The target was an EthD domain-containing protein from Xylariales.

Target sequence: MSSKQVIVNILYPKEAASNFDMEYYIKTHMPLVQKIWGPLGLKSWTVGTVNPESGFHVQAFLVWDSLDAFEKAPADEIFGDIKNFTNATPVRWVGQLYGHSAISS

Starting minibinder sequence: SATVELRHDPETGVITLIIFFSANGPPLEVPLQGTGKRKRGRAEDVSLEAERQDDGTYELELEVDGRRHELTAASPPLAALEVLKVLQ

Everything said here about binding, structures and outcomes alike, comes from computational prediction rather than measurement.

## Round 1: Position 80

Changing A to E at position 80, in the binder's helix, gave a design that underperformed the starting incumbent in silico. A80 had packed against the target's V91, whereas the variant had no reliable pose. A larger, charged side chain probably suited this nonpolar contact poorly.

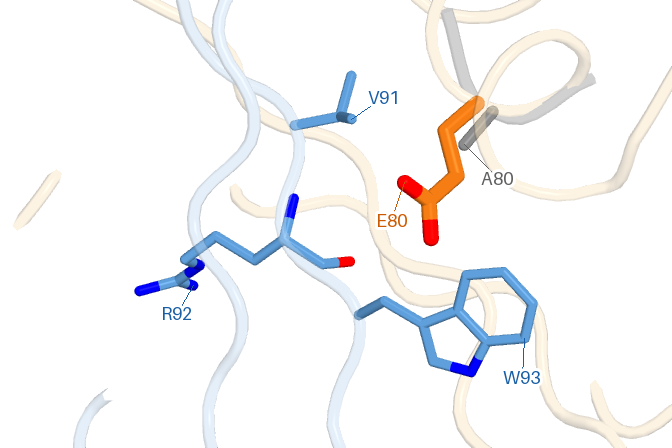
A to E at position 80, laid onto the earlier pose near V91, R92 and W93, with the old side chain gray, the new one orange and target residues blue. Throughout, dashed lines are the polar contacts of just the one model drawn; only those that persist from model to model count as bonds in the text.

## Round 2: Positions 23 and 78

With A to Q at position 23 and L to I at position 78, the design roughly matched the incumbent, which stayed. In a binder loop, Q23 kept alanine's contacts with target D76 and F79 but lost A75. In the helix, I78 rested on target G55 and F56, as its isomer leucine had.

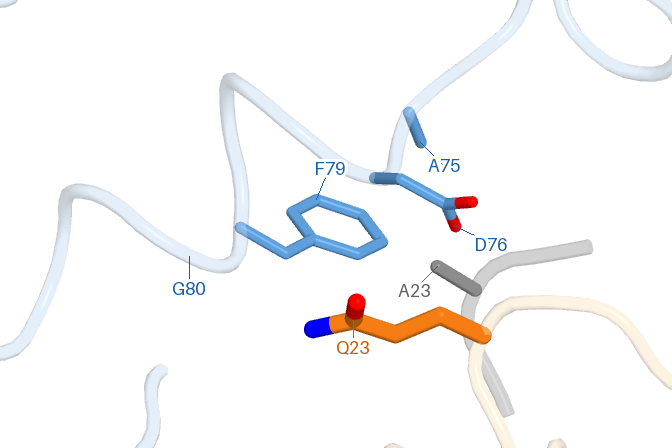
A to Q at position 23, beside target A75, D76 and F79.

## Round 3: Position 7

R to H at position 7 left the design about level with the incumbent and was not kept. This residue lay in the binder's first strand, which paired with the target's strand at R92 and V94. Histidine retained the packing on target L67 and added V94, but gave up arginine's salt bridge to E71, suggesting that the bridge was dispensable.

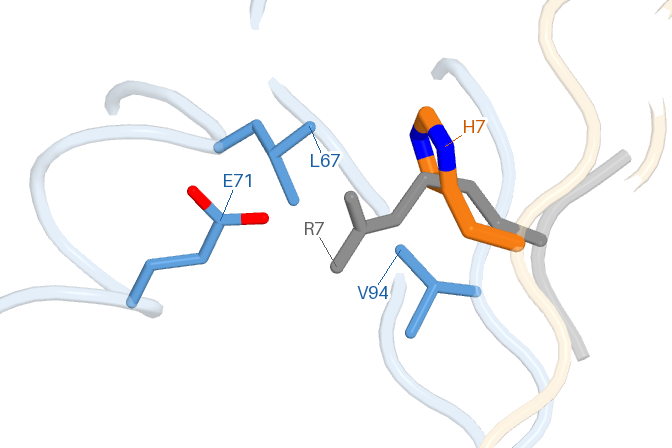
R to H at position 7, beside target L67, E71 and V94.

## Round 4: Positions 7 and 20

R to Q at position 7, with F to T at position 20, outperformed the incumbent in silico and replaced it. Q7 packed on target L67 and V94, trading the salt bridge to E71 for a hydrogen bond. In the binder's second strand, T20 lost phenylalanine's contact with target R92, and binder A23 also lost its packing. These contacts did not readily explain the gain.

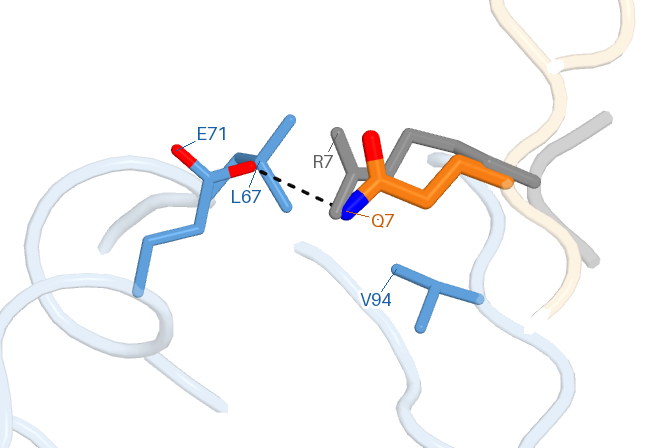
R to Q at position 7, beside target L67, E71 and V94.

## Round 5: Positions 2 and 81

The pairing of A to M at position 2 and L to A at position 81 underperformed badly in silico, leaving no dependable pose. A2 had only grazed target T89, while L81 had sat against target P13, F56 and V91. Shortening the leucine probably left that hydrophobic patch unfilled, although methionine may have contributed.

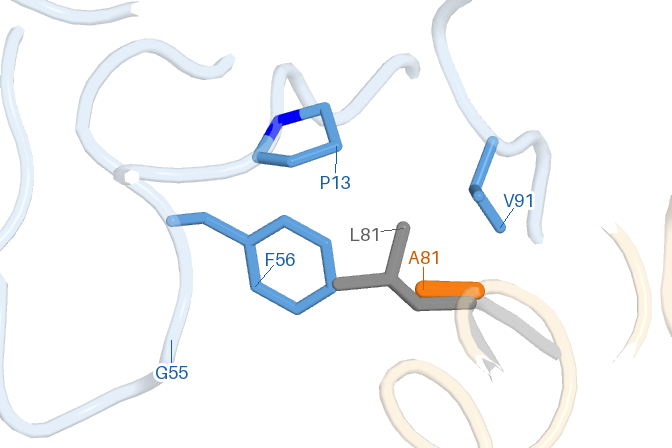
L to A at position 81, beside target P13, F56 and V91.

## Round 6: Position 88

After Q to H at position 88, the binder's last residue, the design underperformed the incumbent in silico. Glutamine had hydrogen-bonded to target T89, which histidine merely brushed. The flexible amide seemed better able to reach this partner than the ring.

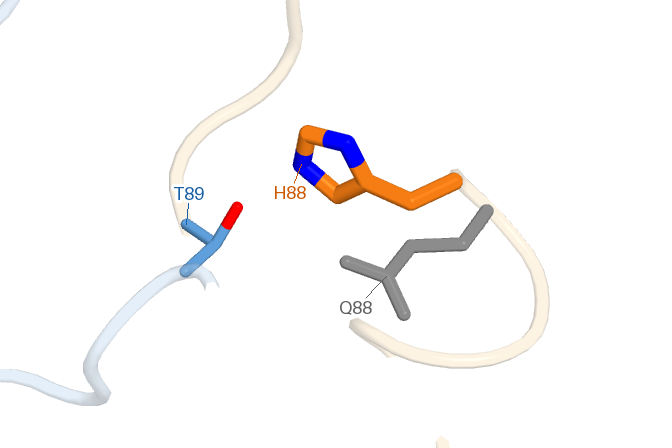
Q to H at position 88, beside target T89.

## Round 7: Positions 78 and 81

A design carrying L to Y at position 78 and L to M at position 81 greatly underperformed in silico. Both leucines had packed on target F56, and no trustworthy pose remained. Tyrosine may have been too bulky, or methionine too flexible to reproduce the fit of L81.

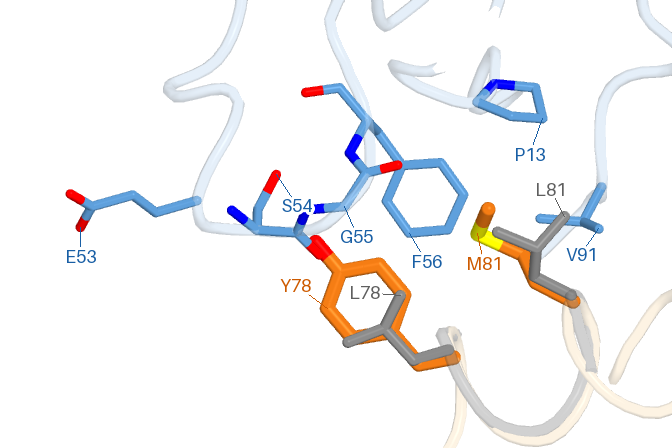
L to Y at position 78 and L to M at position 81, laid onto the earlier pose near target P13, F56 and V91.

## Round 8: Positions 2 and 78

A to P at position 2 and L to T at position 78 together outperformed the incumbent in silico, and both were carried forward. P2 grazed target T89 as alanine had, and T78 still packed on target F56. The unchanged contacts offered no explanation, but a small, partly polar residue was evidently tolerated at 78.

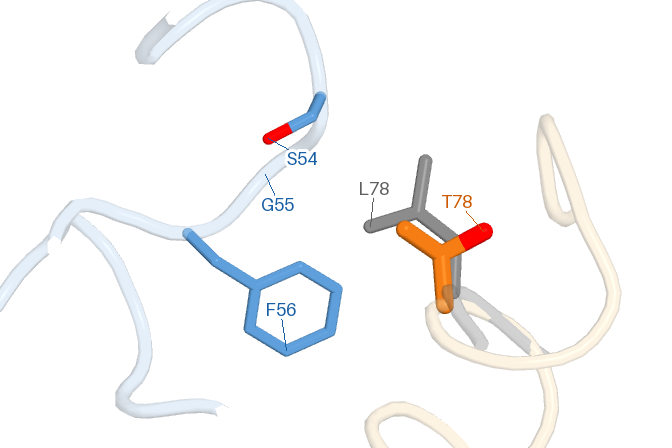
L to T at position 78, beside target S54, G55 and F56.

## Round 9: Positions 5, 77 and 81

Combining E to P at position 5, P to G at position 77 and L to I at position 81 gave a design that underperformed severely in silico, with no settled pose. E5 had formed a salt bridge with target R92, and P77 had nestled against target L11, F56 and W93. Proline could have distorted the pairing strand, glycine removed packing, or isoleucine's branching altered the fit at 81.

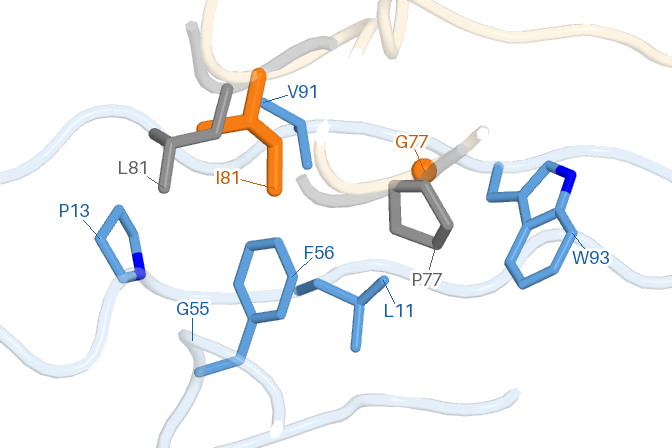
L to I at position 81 and P to G at position 77, laid onto the earlier pose near target L11, P13, F56, V91 and W93.

## Round 10: Positions 3, 7 and 14

With T to D at position 3, Q to Y at position 7 and V to I at position 14, the design outperformed the incumbent in silico and succeeded it. D3 turned a glancing contact with target R92 into a salt bridge. Y7 kept the packing on target L67 and V94 and hydrogen-bonded to Q96 instead of E71. Position 14 made no lasting contact either way. The new bridge and the ring were both plausible contributors, though binder E5 now lay near the like-charged target E71.

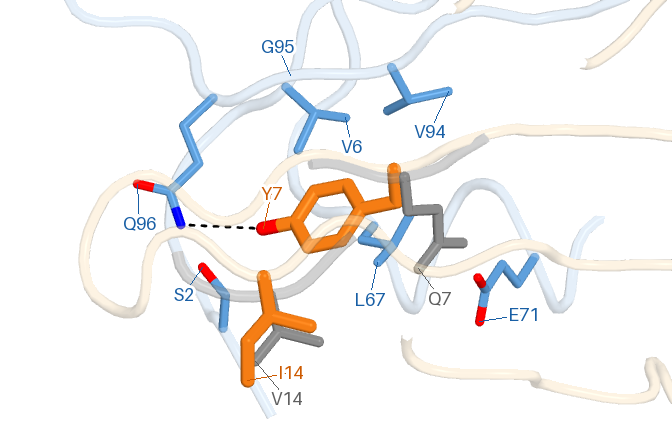
Q to Y at position 7 and V to I at position 14, with target L67, E71, V94 and Q96.

## Round 11: Positions 29, 77 and 78

E to R at position 29, P to S at position 77 and T to I at position 78 underperformed by a wide margin in silico. Binder E29 had lain near target E71, so arginine might have eased repulsion, yet no reliable pose emerged. Isoleucine had been tolerated at 78 in round 2, casting more suspicion on the loss of proline's nonpolar packing.

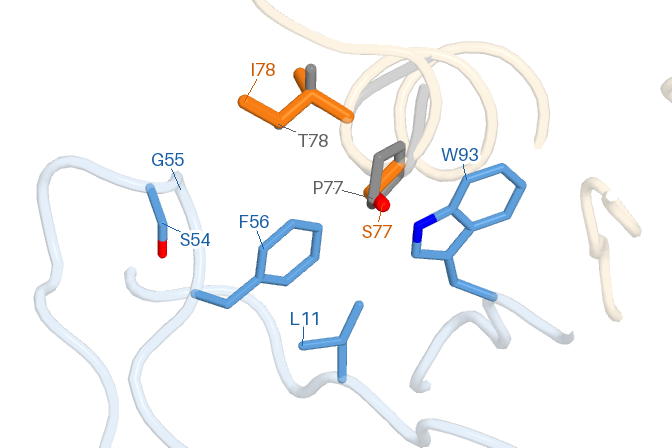
P to S at position 77 and T to I at position 78, laid onto the earlier pose near target L11, F56 and W93.

## Round 12: Positions 10 and 77

The variant with P to S at position 10 and P to L at position 77 heavily underperformed in silico and could not be placed with confidence. P10, in a binder loop, had packed on target Q96 and Y98. Leucine kept position 77 hydrophobic, so proline's compact shape may have mattered there, unless losing P10 was responsible.

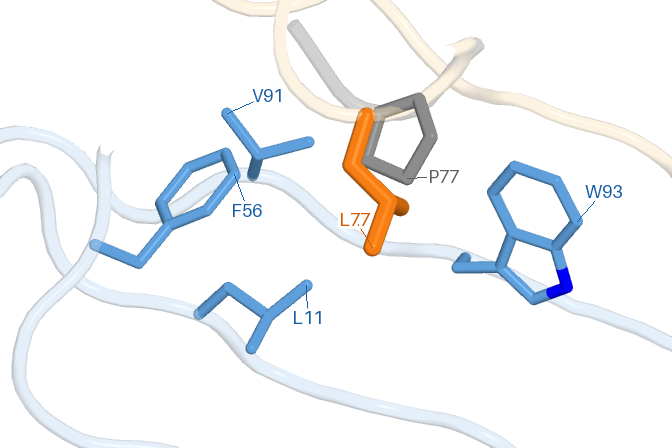
P to L at position 77, beside target L11, F56 and W93.

## Round 13: Positions 5 and 29

E to D at position 5, alongside E to Q at position 29, also underperformed greatly in silico, with no dependable pose. Glutamine removed a like charge near target E71, and aspartate preserved the charge at 5. The shorter acid perhaps could not reproduce glutamate's salt bridge and packing with target R92, though neither change was tested alone.

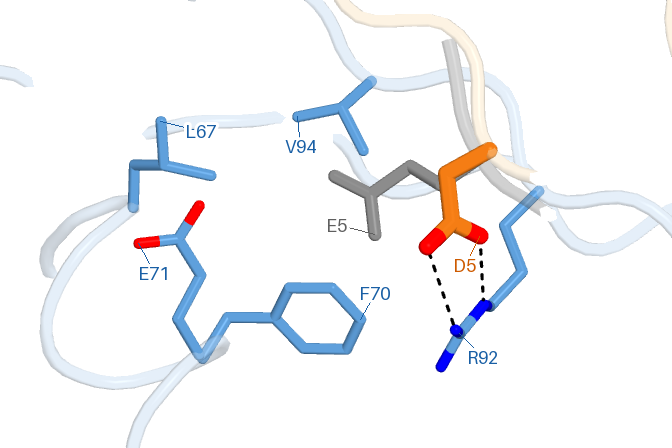
E to D at position 5, beside target E71, R92 and V94.

## Round 14: Positions 5 and 7

Changing E to Q at position 5 and Y to R at position 7 produced a design that far underperformed the incumbent in silico. Q5 still packed on target R92 and V94 but lost the salt bridge. R7 formed a bridge to target E71 while giving up the hydrogen bond to Q96. Better charge matching around E71 apparently did not repay these losses.

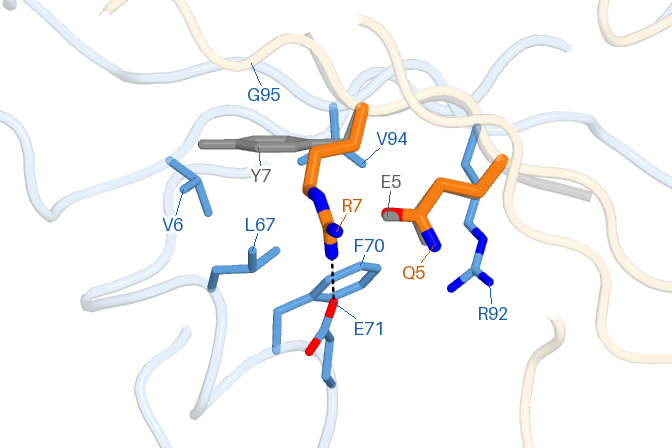
Y to R at position 7 and E to Q at position 5, beside target L67, E71, R92 and V94.

## Round 15: Position 83

V to I at position 83 made no clear difference in silico, and the incumbent stood. Neither side chain at this helix position held a contact with the target.

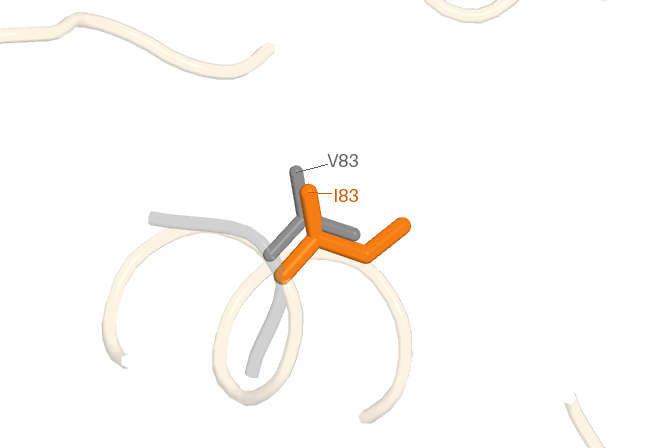
V to I at position 83, with no target residue close enough to be drawn.

## Round 16: Positions 5 and 84

With E to K at position 5 and L to D at position 84, the design underperformed drastically in silico and lacked a reliable pose. Lysine put a positive charge where glutamate had paired with target R92. Aspartate replaced a leucine that had packed on target T89 and V91. Either mismatch might have sufficed.

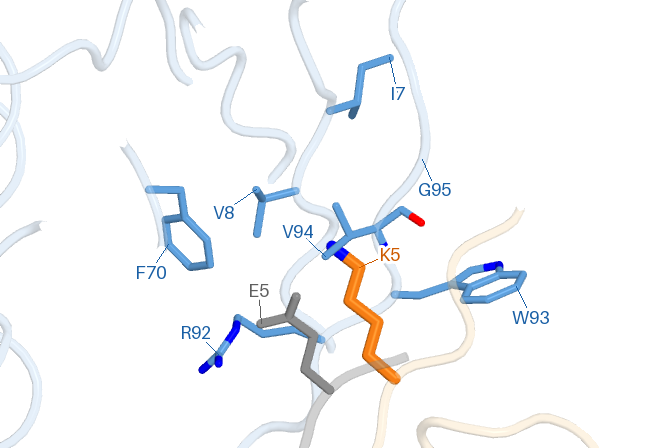
E to K at position 5, laid onto the earlier pose near target F70, R92 and V94.

## Round 17: Position 20

T to H at position 20 outperformed the incumbent in silico and took its place. Threonine had made no lasting target contact, whereas the longer histidine hydrogen-bonded to target E71, probably explaining the gain. Binder A23 also regained target D76, and binder E29 no longer lay near E71, although binder E5 and H8 lost some packing.

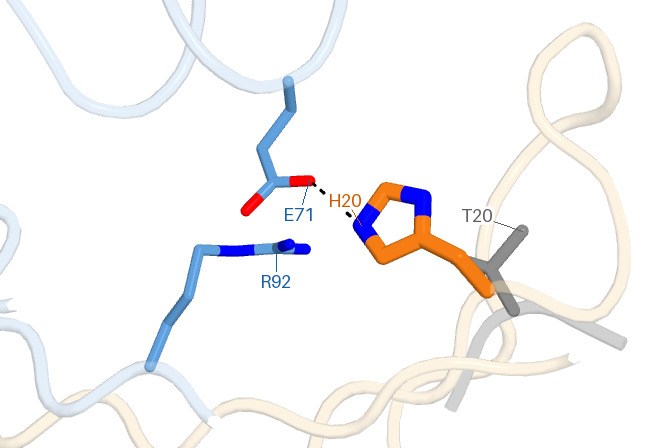
T to H at position 20, beside target E71 and R92.

## Round 18: Positions 7, 35 and 78

Y to Q at position 7, T to V at position 35 and T to L at position 78 together underperformed sharply in silico. Q7 only skimmed target L67 and V94, and lost tyrosine's contacts with G95 and Q96. L78 scarcely reached target F56, and loop position 35 stayed clear of the target. The hydrogen bonds from binder H20 to target E71 and binder N24 to target D76 also vanished. Earlier incumbents had carried Q7 and L78, so their effect probably depended on context.

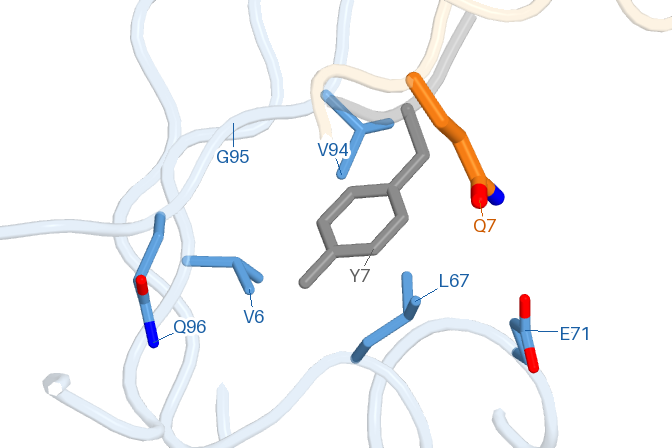
Y to Q at position 7, beside target L67, E71, V94 and Q96.

## The final design

The round 17 design was the best overall and far outperformed the start in silico, with a confidently predicted interface. It differed from the start by P2, D3, Y7, I14, H20 and T78.

Final sequence: SPDVELYHDPETGIITLIIHFSANGPPLEVPLQGTGKRKRGRAEDVSLEAERQDDGTYELELEVDGRRHELTAASPPTAALEVLKVLQ

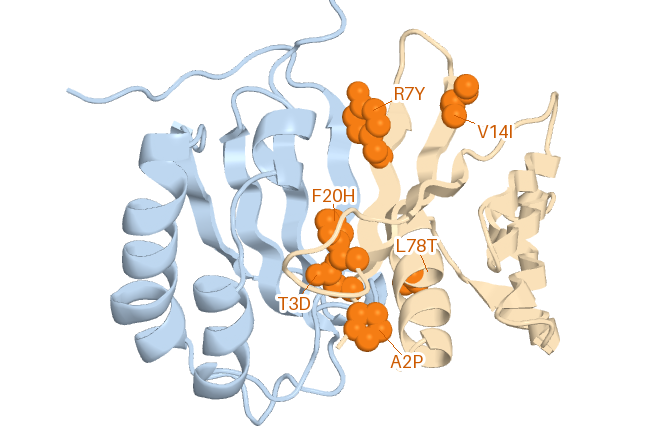
The final complex, with the target pale blue, the binder pale orange and side chains that differ from the start as orange spheres.

## What the target wanted

The predictions favored a binder strand whose residues 4, 6 and 8 made backbone hydrogen bonds with target R92 and V94. Along it, they favored acidic D3 and E5 facing target R92, and a tyrosine at 7 that packed on target L67 and V94 while reaching Q96. Polar contacts from binder H20 to target E71 and binder Q88 to target T89 had the most direct support, each from a single change.

On the binder's helix, the models favored compact nonpolar packing: prolines at 76 and 77 against target W93, alanine at 80, and leucines at 81 and 84 around target V91. Position 78 accepted threonine, leucine or isoleucine beside target F56, depending on context.

The predictions argued against acidic residues at 80 or 84 and against replacing E5, P77 or L81. Apart from position 80, those warnings came from combined changes, so each residue's share remained uncertain.